Mutating a minibinder against an Electrophorus C1q domain-containing protein

The target is a C1q domain-containing protein from Electrophorus.

Target sequence: HWKRNELRNTKAEMKTLQNESIVAFSAALVQSHEQKFGPVSASIPLVYRHVFTNVGNAYDPNTGNFRAPVRGVYQFMMHNLASASAVHPVSTLLMKNGQQVLMSYGFQVGPHFVTSSNGASLQLEAGDVVCVQLWENSTVFDSMNHHNTFSGHLLFTL

Starting binder sequence: MKFAELFSLLVAADEASMKQDGDNFILEAEFEDYDLYISVDSDGSVVEYELNSDDPEIRAKAEAIRDAAAEAFAELFARQ

Folding the sequences together gives this model.
Amino acid sequence: HWKRNELRNTKAEMKTLQNESIVAFSAALVQSHEQKFGPVSASIPLVYRHVFTNVGNAYDPNTGNFRAPVRGVYQFMMHNLASASAVHPVSTLLMKNGQQVLMSYGFQVGPHFVTSSNGASLQLEAGDVVCVQLWENSTVFDSMNHHNTFSGHLLFTL
Amino acid sequence: MKFAELFSLLVAADEASMKQDGDNFILEAEFEDYDLYISVDSDGSVVEYELNSDDPEIRAKAEAIRDAAAEAFAELFARQ
Repeated sequence: HWKRNELRNTKAEMKTLQNESIVAFSAALVQSHEQKFGPVSASIPLVYRHVFTNVGNAYDPNTGNFRAPVRGVYQFMMHNLASASAVHPVSTLLMKNGQQVLMSYGFQVGPHFVTSSNGASLQLEAGDVVCVQLWENSTVFDSMNHHNTFSGHLLFTL
Repeated sequence: MKFAELFSLLVAADEASMKQDGDNFILEAEFEDYDLYISVDSDGSVVEYELNSDDPEIRAKAEAIRDAAAEAFAELFARQ
């Protein structure tokens, strides 16, 4: 009798842990059209509205914010593209709770396009917010080819 | 979040760009049936506003973008 209740509780706990372990998102900056962002003398938020994946619904494409549902270690990646410029890099900031954690930076003079990318594994508490900002005086360009992406997923809970 | 609202209004644009030119922020957007040019100064005041349509429905949409752009840029400058 107690073994049946223990088994039922274990199954419920496993389903809860499974749901908490299913956190992954990937999104592109623009849905279907060409858009250019920057340069601007201050950092501005980027909202990646074209969602490829949002399992666990921890990413909000209306705000561009990822909110960690559980304490754990998460992987994040940023990928950017823009036209080369003599003065403006292709650069974005990964922000945690309003504080810069890292920067992606690319710079090249010429008529070609420039890419930049960066990523990190971050330990987050439940409710921590991660988002991306276009760095001041930087540019990004996107189109229906989805050159600019923001993605992340839970590696494991703590 | 003022920029998130602005970006949501630009979803239907065929092309859009934003940049700073001196003390002004410039938003240009091309839609299927109209084009829009907006310039906002560092106080959030609209310096220039050009819309190539007389359609009242299009005017309402363009004015929403104008107001959202002015608010977003004013918030940005106030934080500097």

All structures and outcomes here come from computed predictions of the interface, and none from measurements of binding.

1. The first variant is p.Ser8Ala + p.Glu15Lys. Ser8, in the binder's first helix, grazes target Arg49, while Glu15, in its first strand, sits near the like charge of target Glu34. Predicted affinity rises sharply. Ala8 remains marginal, but Lys15 rests against Glu34, and binder Met1 now reaches target Thr63. Contact with target Val40 shifts from binder Phe25 to Gln20. Relief of charge repulsion is a plausible reason, although neither mutation is tested alone. This variant becomes the parent sequence.

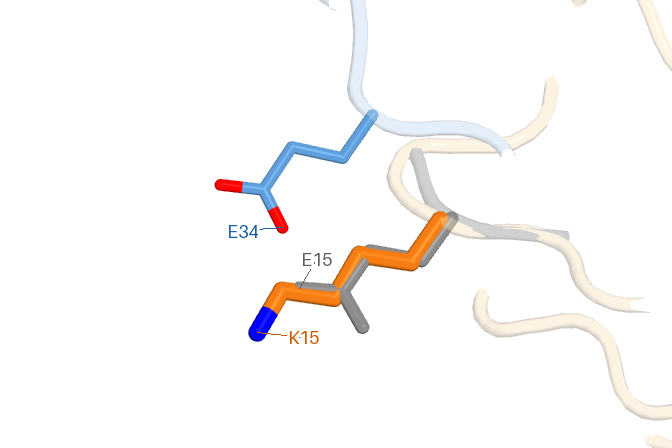
Binder p.Glu15Lys beside target Glu34, with the old side chain in gray, the new one in orange and target residues in blue. Only one of the repeated predictions is pictured each time, with dashes for its possible hydrogen bonds; the text counts only contacts that most of the models share.

2. The mutation p.Ser17Val replaces a first-strand serine that lies against target Lys36. The variant is predicted to bind much more weakly and is dropped. Val17 still meets Lys36, and binder Val11 gains contact with target Arg49. Valine usually suits strands, and the contacts do not explain the loss.

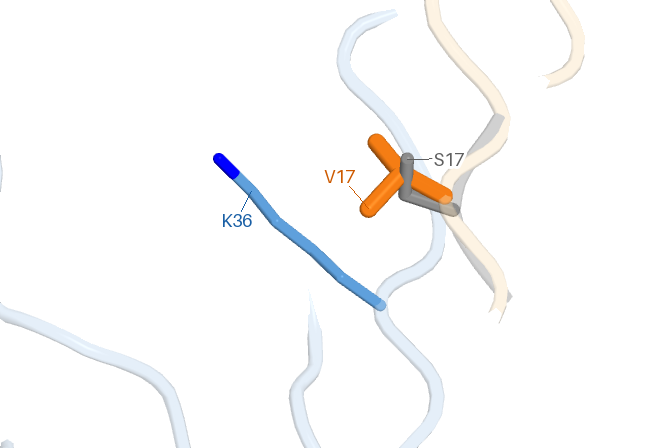
Binder p.Ser17Val with target Lys36.

3. In p.Ala4Met, the residue replaced is a first-helix alanine whose backbone hydrogen-bonds to target Arg49. The calculation strongly disfavors the change. That bond disappears, and Met4 leans on target Thr63, which binder Met1 no longer reaches. The longer side chain may displace a neighbor and shift the helix. Ala4 stays.

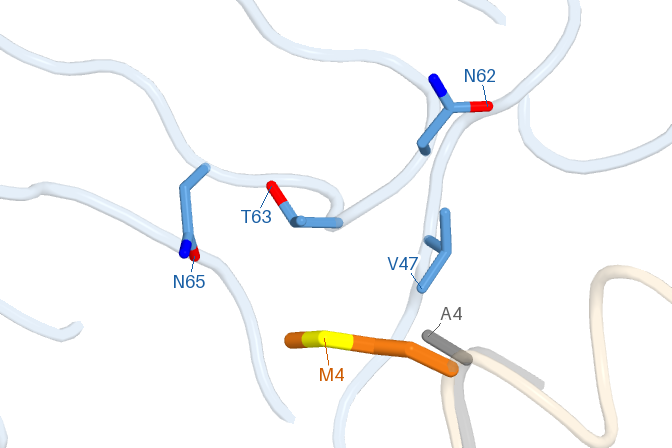
Binder p.Ala4Met with target Val47, Asn62, Thr63 and Asn65.

4. The binder's second strand carries p.Phe25Ile, at a phenylalanine that only brushes target Val40. Predicted affinity falls, so the parent sequence stands. Ile25 is just as peripheral. Binder Arg79 gains a hydrogen bond to the backbone of target Ser43, but binder Met18 loses target Phe37. The ring may matter indirectly, by supporting neighboring interface residues.

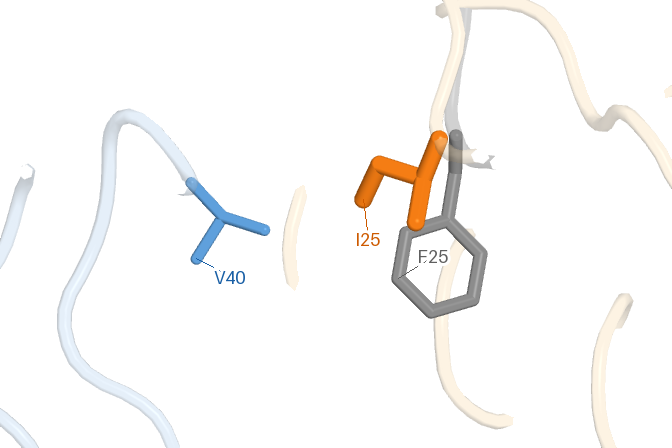
Binder p.Phe25Ile near target Val40.

5. Next, p.Phe25Tyr + p.Phe77Tyr adds hydroxyls to two binder rings. Phe25 skims target Val40, and Phe77, in the second helix, skims target Ser41. The pair is predicted to weaken binding greatly and is discarded. Tyr25 settles against Val40, but Tyr77 has no lasting target contact. Binder Leu76 loses target Ala42, and binder Met1 loses target Thr63. A hydroxyl may be awkward in a partly buried site, though either mutation could be responsible.

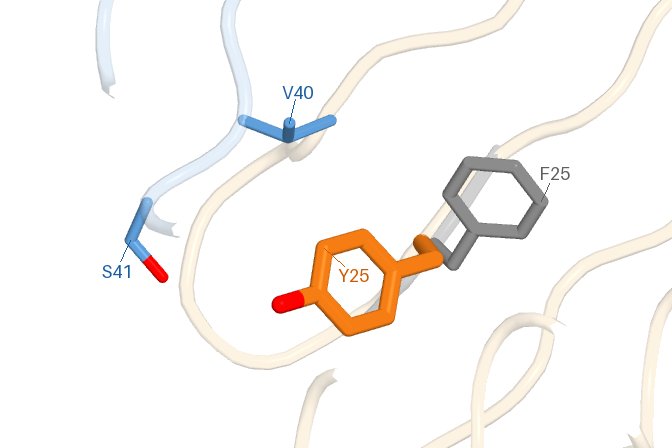
Binder p.Phe25Tyr with target Val40 and Ser41.

6. The variant p.Asp14Ala + p.Phe77Ile alters a first-strand aspartate paired through its backbone with target Glu34, and the phenylalanine that grazes target Ser41. It is predicted to bind more weakly and is not kept. Ala14 preserves the pairing, which uses no side-chain atoms. Ile77 makes no consistent target contact, and binder Met1 again loses target Thr63. The cost cannot be assigned to one mutation.

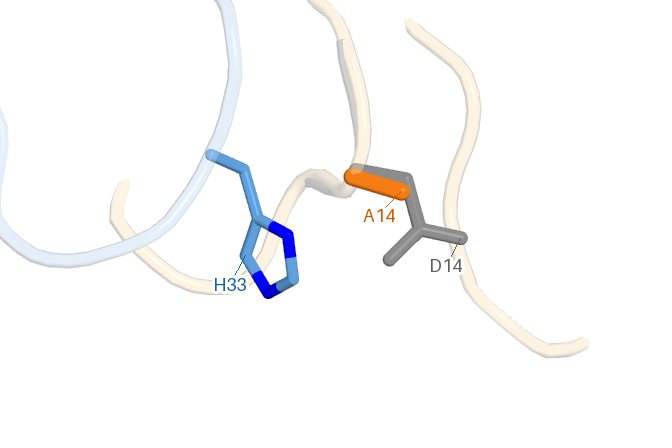
Binder p.Asp14Ala near target His33.

7. With p.Ser17Gln, the binder serine lying against target Lys36 becomes a longer polar residue. The calculation disfavors it, and Ser17 remains. Gln17 keeps the Lys36 contact and adds nothing. Since both a nonpolar and a polar replacement lose ground, the position may prefer a small side chain.

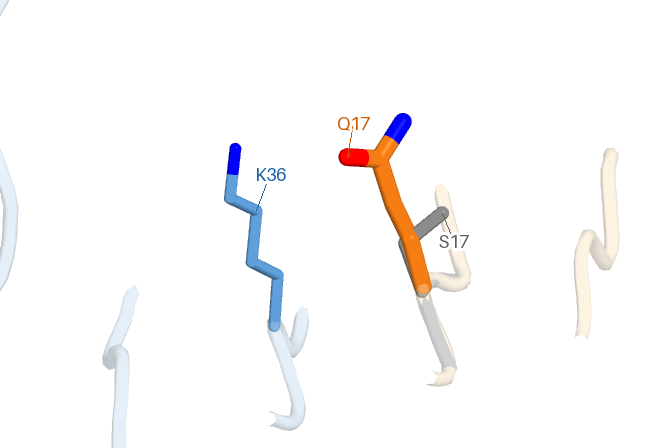
Binder p.Ser17Gln with target Lys36.

8. The mutation p.Val11Ile enlarges a first-helix residue in slight contact with target Gln31 and Arg49. Predicted affinity drops, and the parent sequence is unchanged. Ile11 does press against Arg49, but extra hydrocarbon is probably a poor match for these polar and charged neighbors.

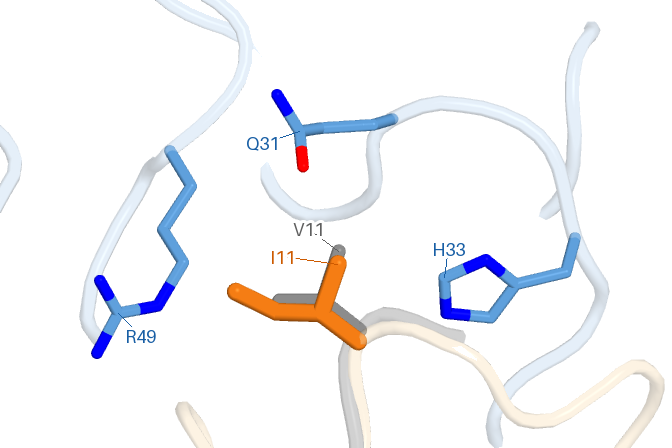
Binder p.Val11Ile with target Gln31, His33 and Arg49.

9. Near the start of the first helix, p.Phe3Met replaces a ring that rests on target Ile44 and Pro45. This is predicted to weaken binding and is set aside. Met3 touches both residues, and binder Phe7, Phe25 and Phe77 even gain contacts. A flexible chain may cover this nonpolar patch less well than a flat ring, which stacks readily against proline.

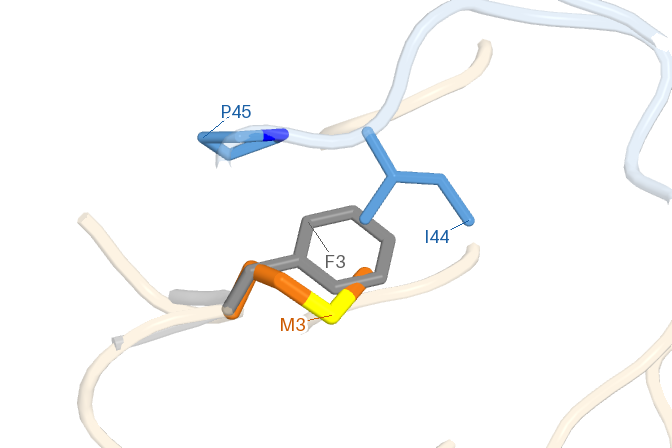
Binder p.Phe3Met with target Ile44 and Pro45.

10. In p.Met1Leu + p.Asp14Ser, the binder's terminal methionine starts out against target Pro45 and Thr63, and Asp14 pairs with the backbone of target Glu34. The variant is predicted to bind more weakly, so neither mutation is retained. Ser14 maintains the pairing, whereas Leu1 has no persistent hold on the target. Losing methionine's reach could explain the result, but the serine may also contribute.

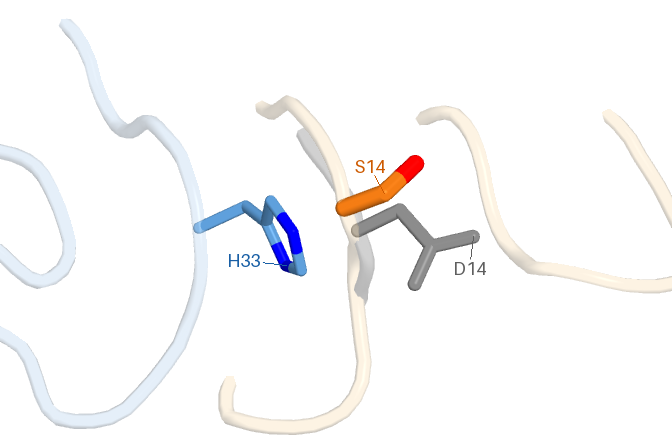
Binder p.Asp14Ser near target His33.

11. The mutation p.Gln20Arg falls in the binder's first strand. Gln20 pairs with the backbone of target Pro39, lies against Val40, and hydrogen-bonds to both the backbone and side chain of Ser41. Predicted affinity falls steeply, and Gln20 is kept. The model cannot place this variant reliably, so its contacts are unknown. Arginine is longer and lacks the amide's acceptor oxygen, which may break the network at Ser41.

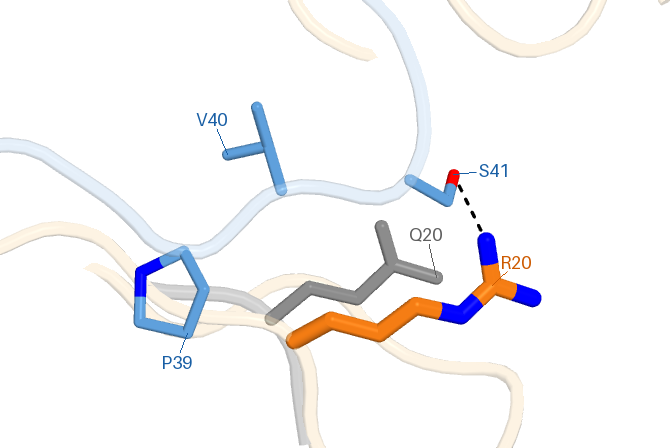
Binder p.Gln20Arg with target Pro39, Val40 and Ser41.

12. In the first helix, p.Phe7Leu replaces a ring nestled against target Phe37 and Val47. It is strongly disfavored by the calculation and goes no further. Leu7 still reaches both residues, while binder Leu76 loses target Ile44. Leucine is smaller and not aromatic, so it probably fills the space beside Phe37 less well.

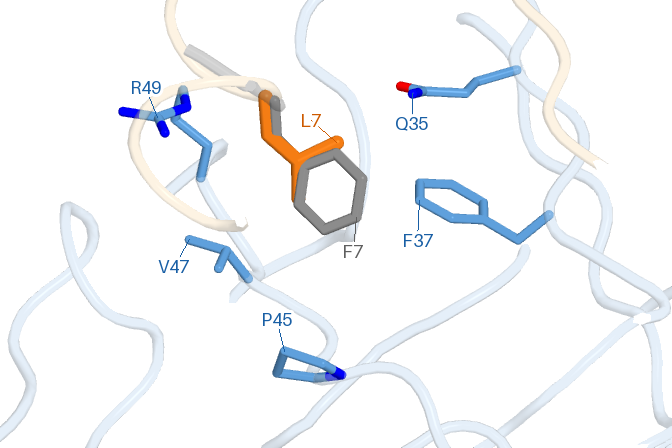
Binder p.Phe7Leu with target Gln35, Phe37, Pro45, Val47 and Arg49.

13. The variant p.Phe3Ile revisits the binder ring that covers target Ile44 and Pro45. Binding is predicted to be weaker, leaving Phe3 in place. Like methionine, isoleucine retains both contacts. Together these variants suggest that the ring's shape matters as well as its hydrophobicity.

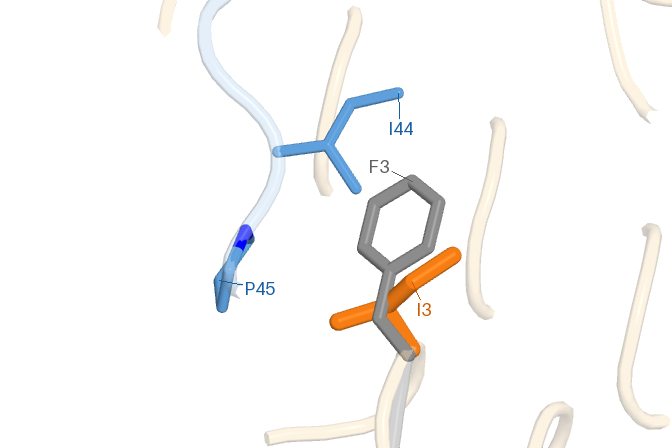
Binder p.Phe3Ile with target Ile44 and Pro45.

14. With p.Lys19Tyr, the change is to a first-strand lysine that lightly touches target Gly38, Pro39 and Val40. Predicted affinity declines, and the mutation is dropped. Tyr19 touches the same loop just as lightly, so the contacts offer no clear explanation.

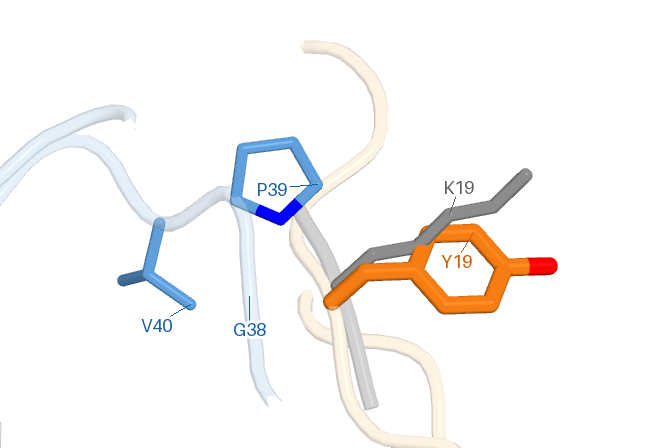
Binder p.Lys19Tyr with target Gly38, Pro39 and Val40.

15. The mutation p.Lys19Ile replaces the same binder lysine at the fringe of target Gly38, Pro39 and Val40. The variant is predicted to bind far more weakly, and Lys19 stays. No trustworthy bound arrangement emerges. Both replacements remove a flexible, positively charged side chain, which may matter more than its slight contacts imply.

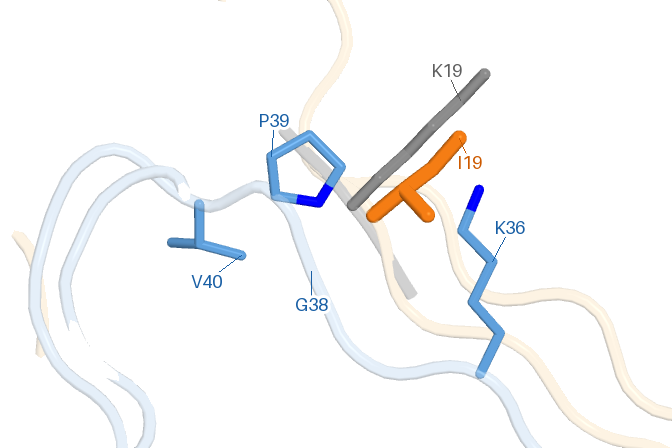
Binder p.Lys19Ile with target Lys36, Gly38, Pro39 and Val40.

16. In p.Gln20Tyr, a ring replaces the binder glutamine that engages target Pro39, Val40 and Ser41. The calculation disfavors this heavily, and the parent sequence stands. As with arginine, the binder's placement is uncertain. Neither larger residue seems able to reproduce the fit and hydrogen bonding of glutamine.

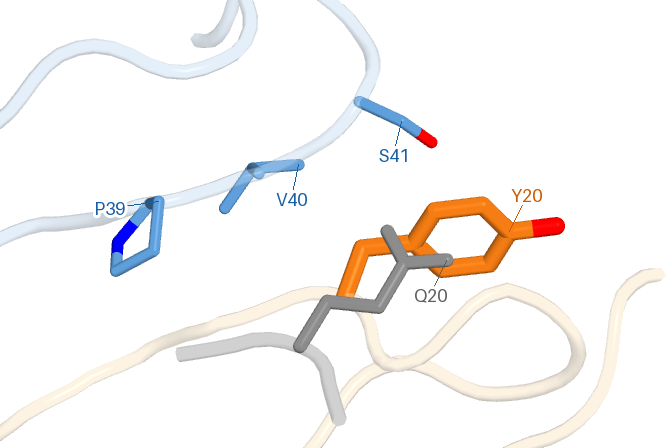
Binder p.Gln20Tyr with target Pro39, Val40 and Ser41.

17. The variant p.Phe7Ile + p.Asp14Ser changes the binder ring against target Phe37 and Val47, along with the residue paired to target Glu34. Predicted affinity falls a long way, and the pair is discarded. Ser14 keeps the backbone pairing, but Ile7 holds only Phe37. Losing the ring is a likely cause, given the result with Leu7, although this variant does not isolate it.

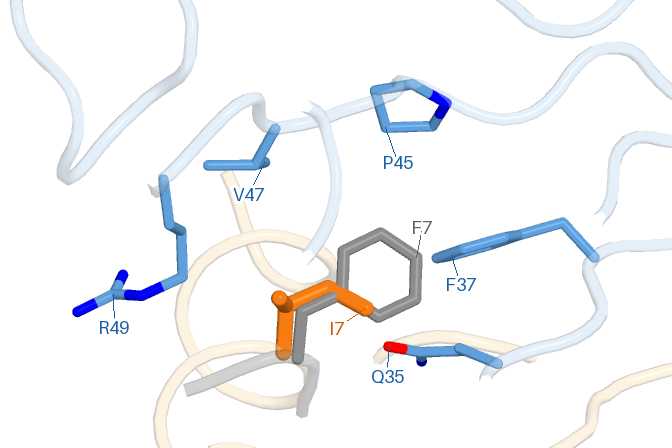
Binder p.Phe7Ile with target Gln35, Phe37, Pro45, Val47 and Arg49.

18. The mutation p.Phe7Tyr adds a hydroxyl to the binder ring lying against target Phe37 and Val47. It is predicted to strengthen binding. Tyr7 keeps both contacts and forms a hydrogen bond to the backbone of target Pro45. The gain probably comes from preserving the aromatic fit while supplying a donor within reach of a backbone carbonyl. The parent sequence now includes Tyr7.

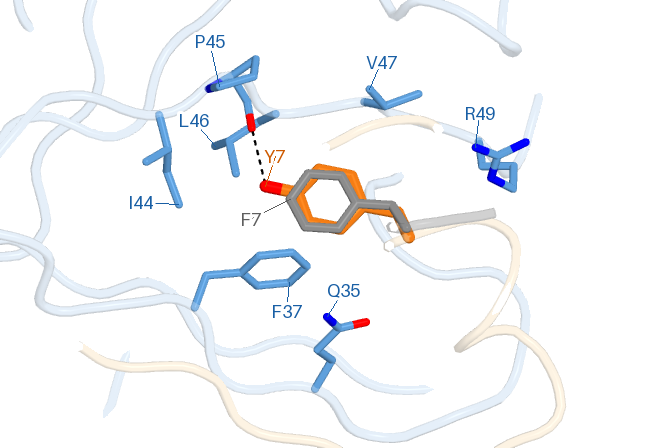
Binder p.Phe7Tyr with target Gln35, Phe37, Ile44, Pro45, Leu46, Val47 and Arg49.

19. With p.Val11Asp, an acid replaces the first-helix valine that grazes target Gln31, His33 and Arg49. The variant is predicted to bind more tightly and becomes the parent sequence. Asp11 sits against Gln31 and Arg49 and forms a salt bridge with the arginine, while the backbone of binder Leu10 gains a hydrogen bond to His33. Complementary charge likely supplies what the added bulk of isoleucine could not.

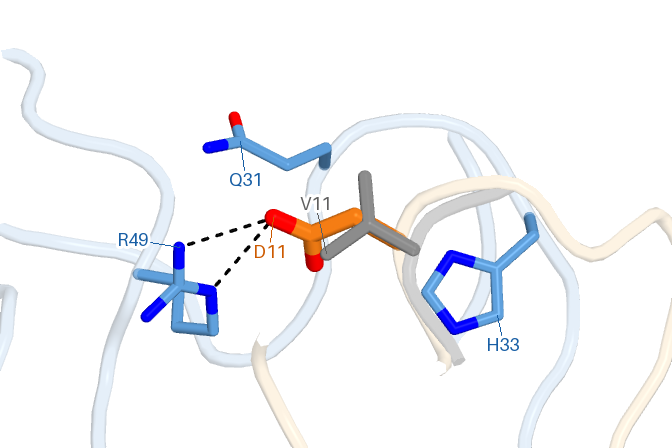
Binder p.Val11Asp with target Gln31, His33 and Arg49.

The best design overall carries p.Phe7Tyr + p.Ser8Ala + p.Val11Asp + p.Glu15Lys. It is predicted to bind far more tightly than the starting binder, and its interface is modelled with confidence.

Final binder sequence: MKFAELYALLDAADKASMKQDGDNFILEAEFEDYDLYISVDSDGSVVEYELNSDDPEIRAKAEAIRDAAAEAFAELFARQ

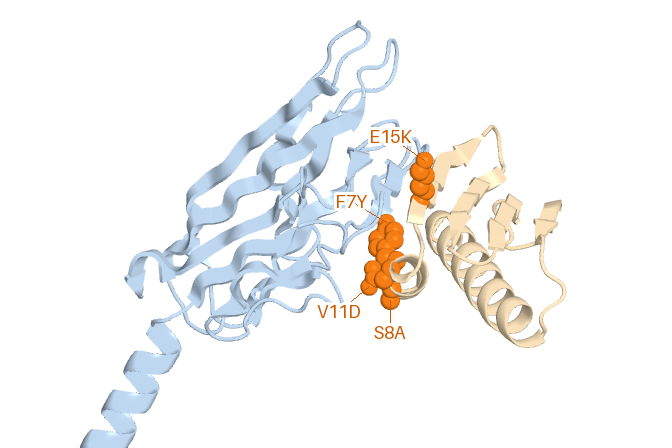
The final complex, with the target in pale blue, the binder in pale orange and the side chains that differ from the start as orange spheres.

Against this target, the predictions favor a binder strand that pairs with the backbone of target Glu34, Lys36, Gly38 and Pro39, here through binder Asp14, Ala16, Met18 and Gln20. Along that strand they favor a small serine at 17, lysine at 19, and glutamine at 20 to hydrogen-bond with target Ser41. Lysine rather than glutamate at 15 appears to suit target Glu34, though it was tested only alongside Ala8.

On the binder's first helix, the calculation prefers phenylalanine at 3 over target Ile44 and Pro45, a small residue at 4, and an acid at 11 facing target Arg49. Tyrosine at 7 serves both the nonpolar surface of target Phe37 and Val47 and the backbone of Pro45. Binder Met1, Met18, Leu76 and Phe77 complete the nonpolar contacts.

The predictions argue against aliphatic substitutes for the rings at binder positions 3, 7 and 25, larger side chains at 4, 17 and 20, and hydrophobic replacements at 19. Extra contact alone is a poor guide: the favored variants keep the aromatic fit and place a charge or hydrogen-bonding group where the target offers a partner.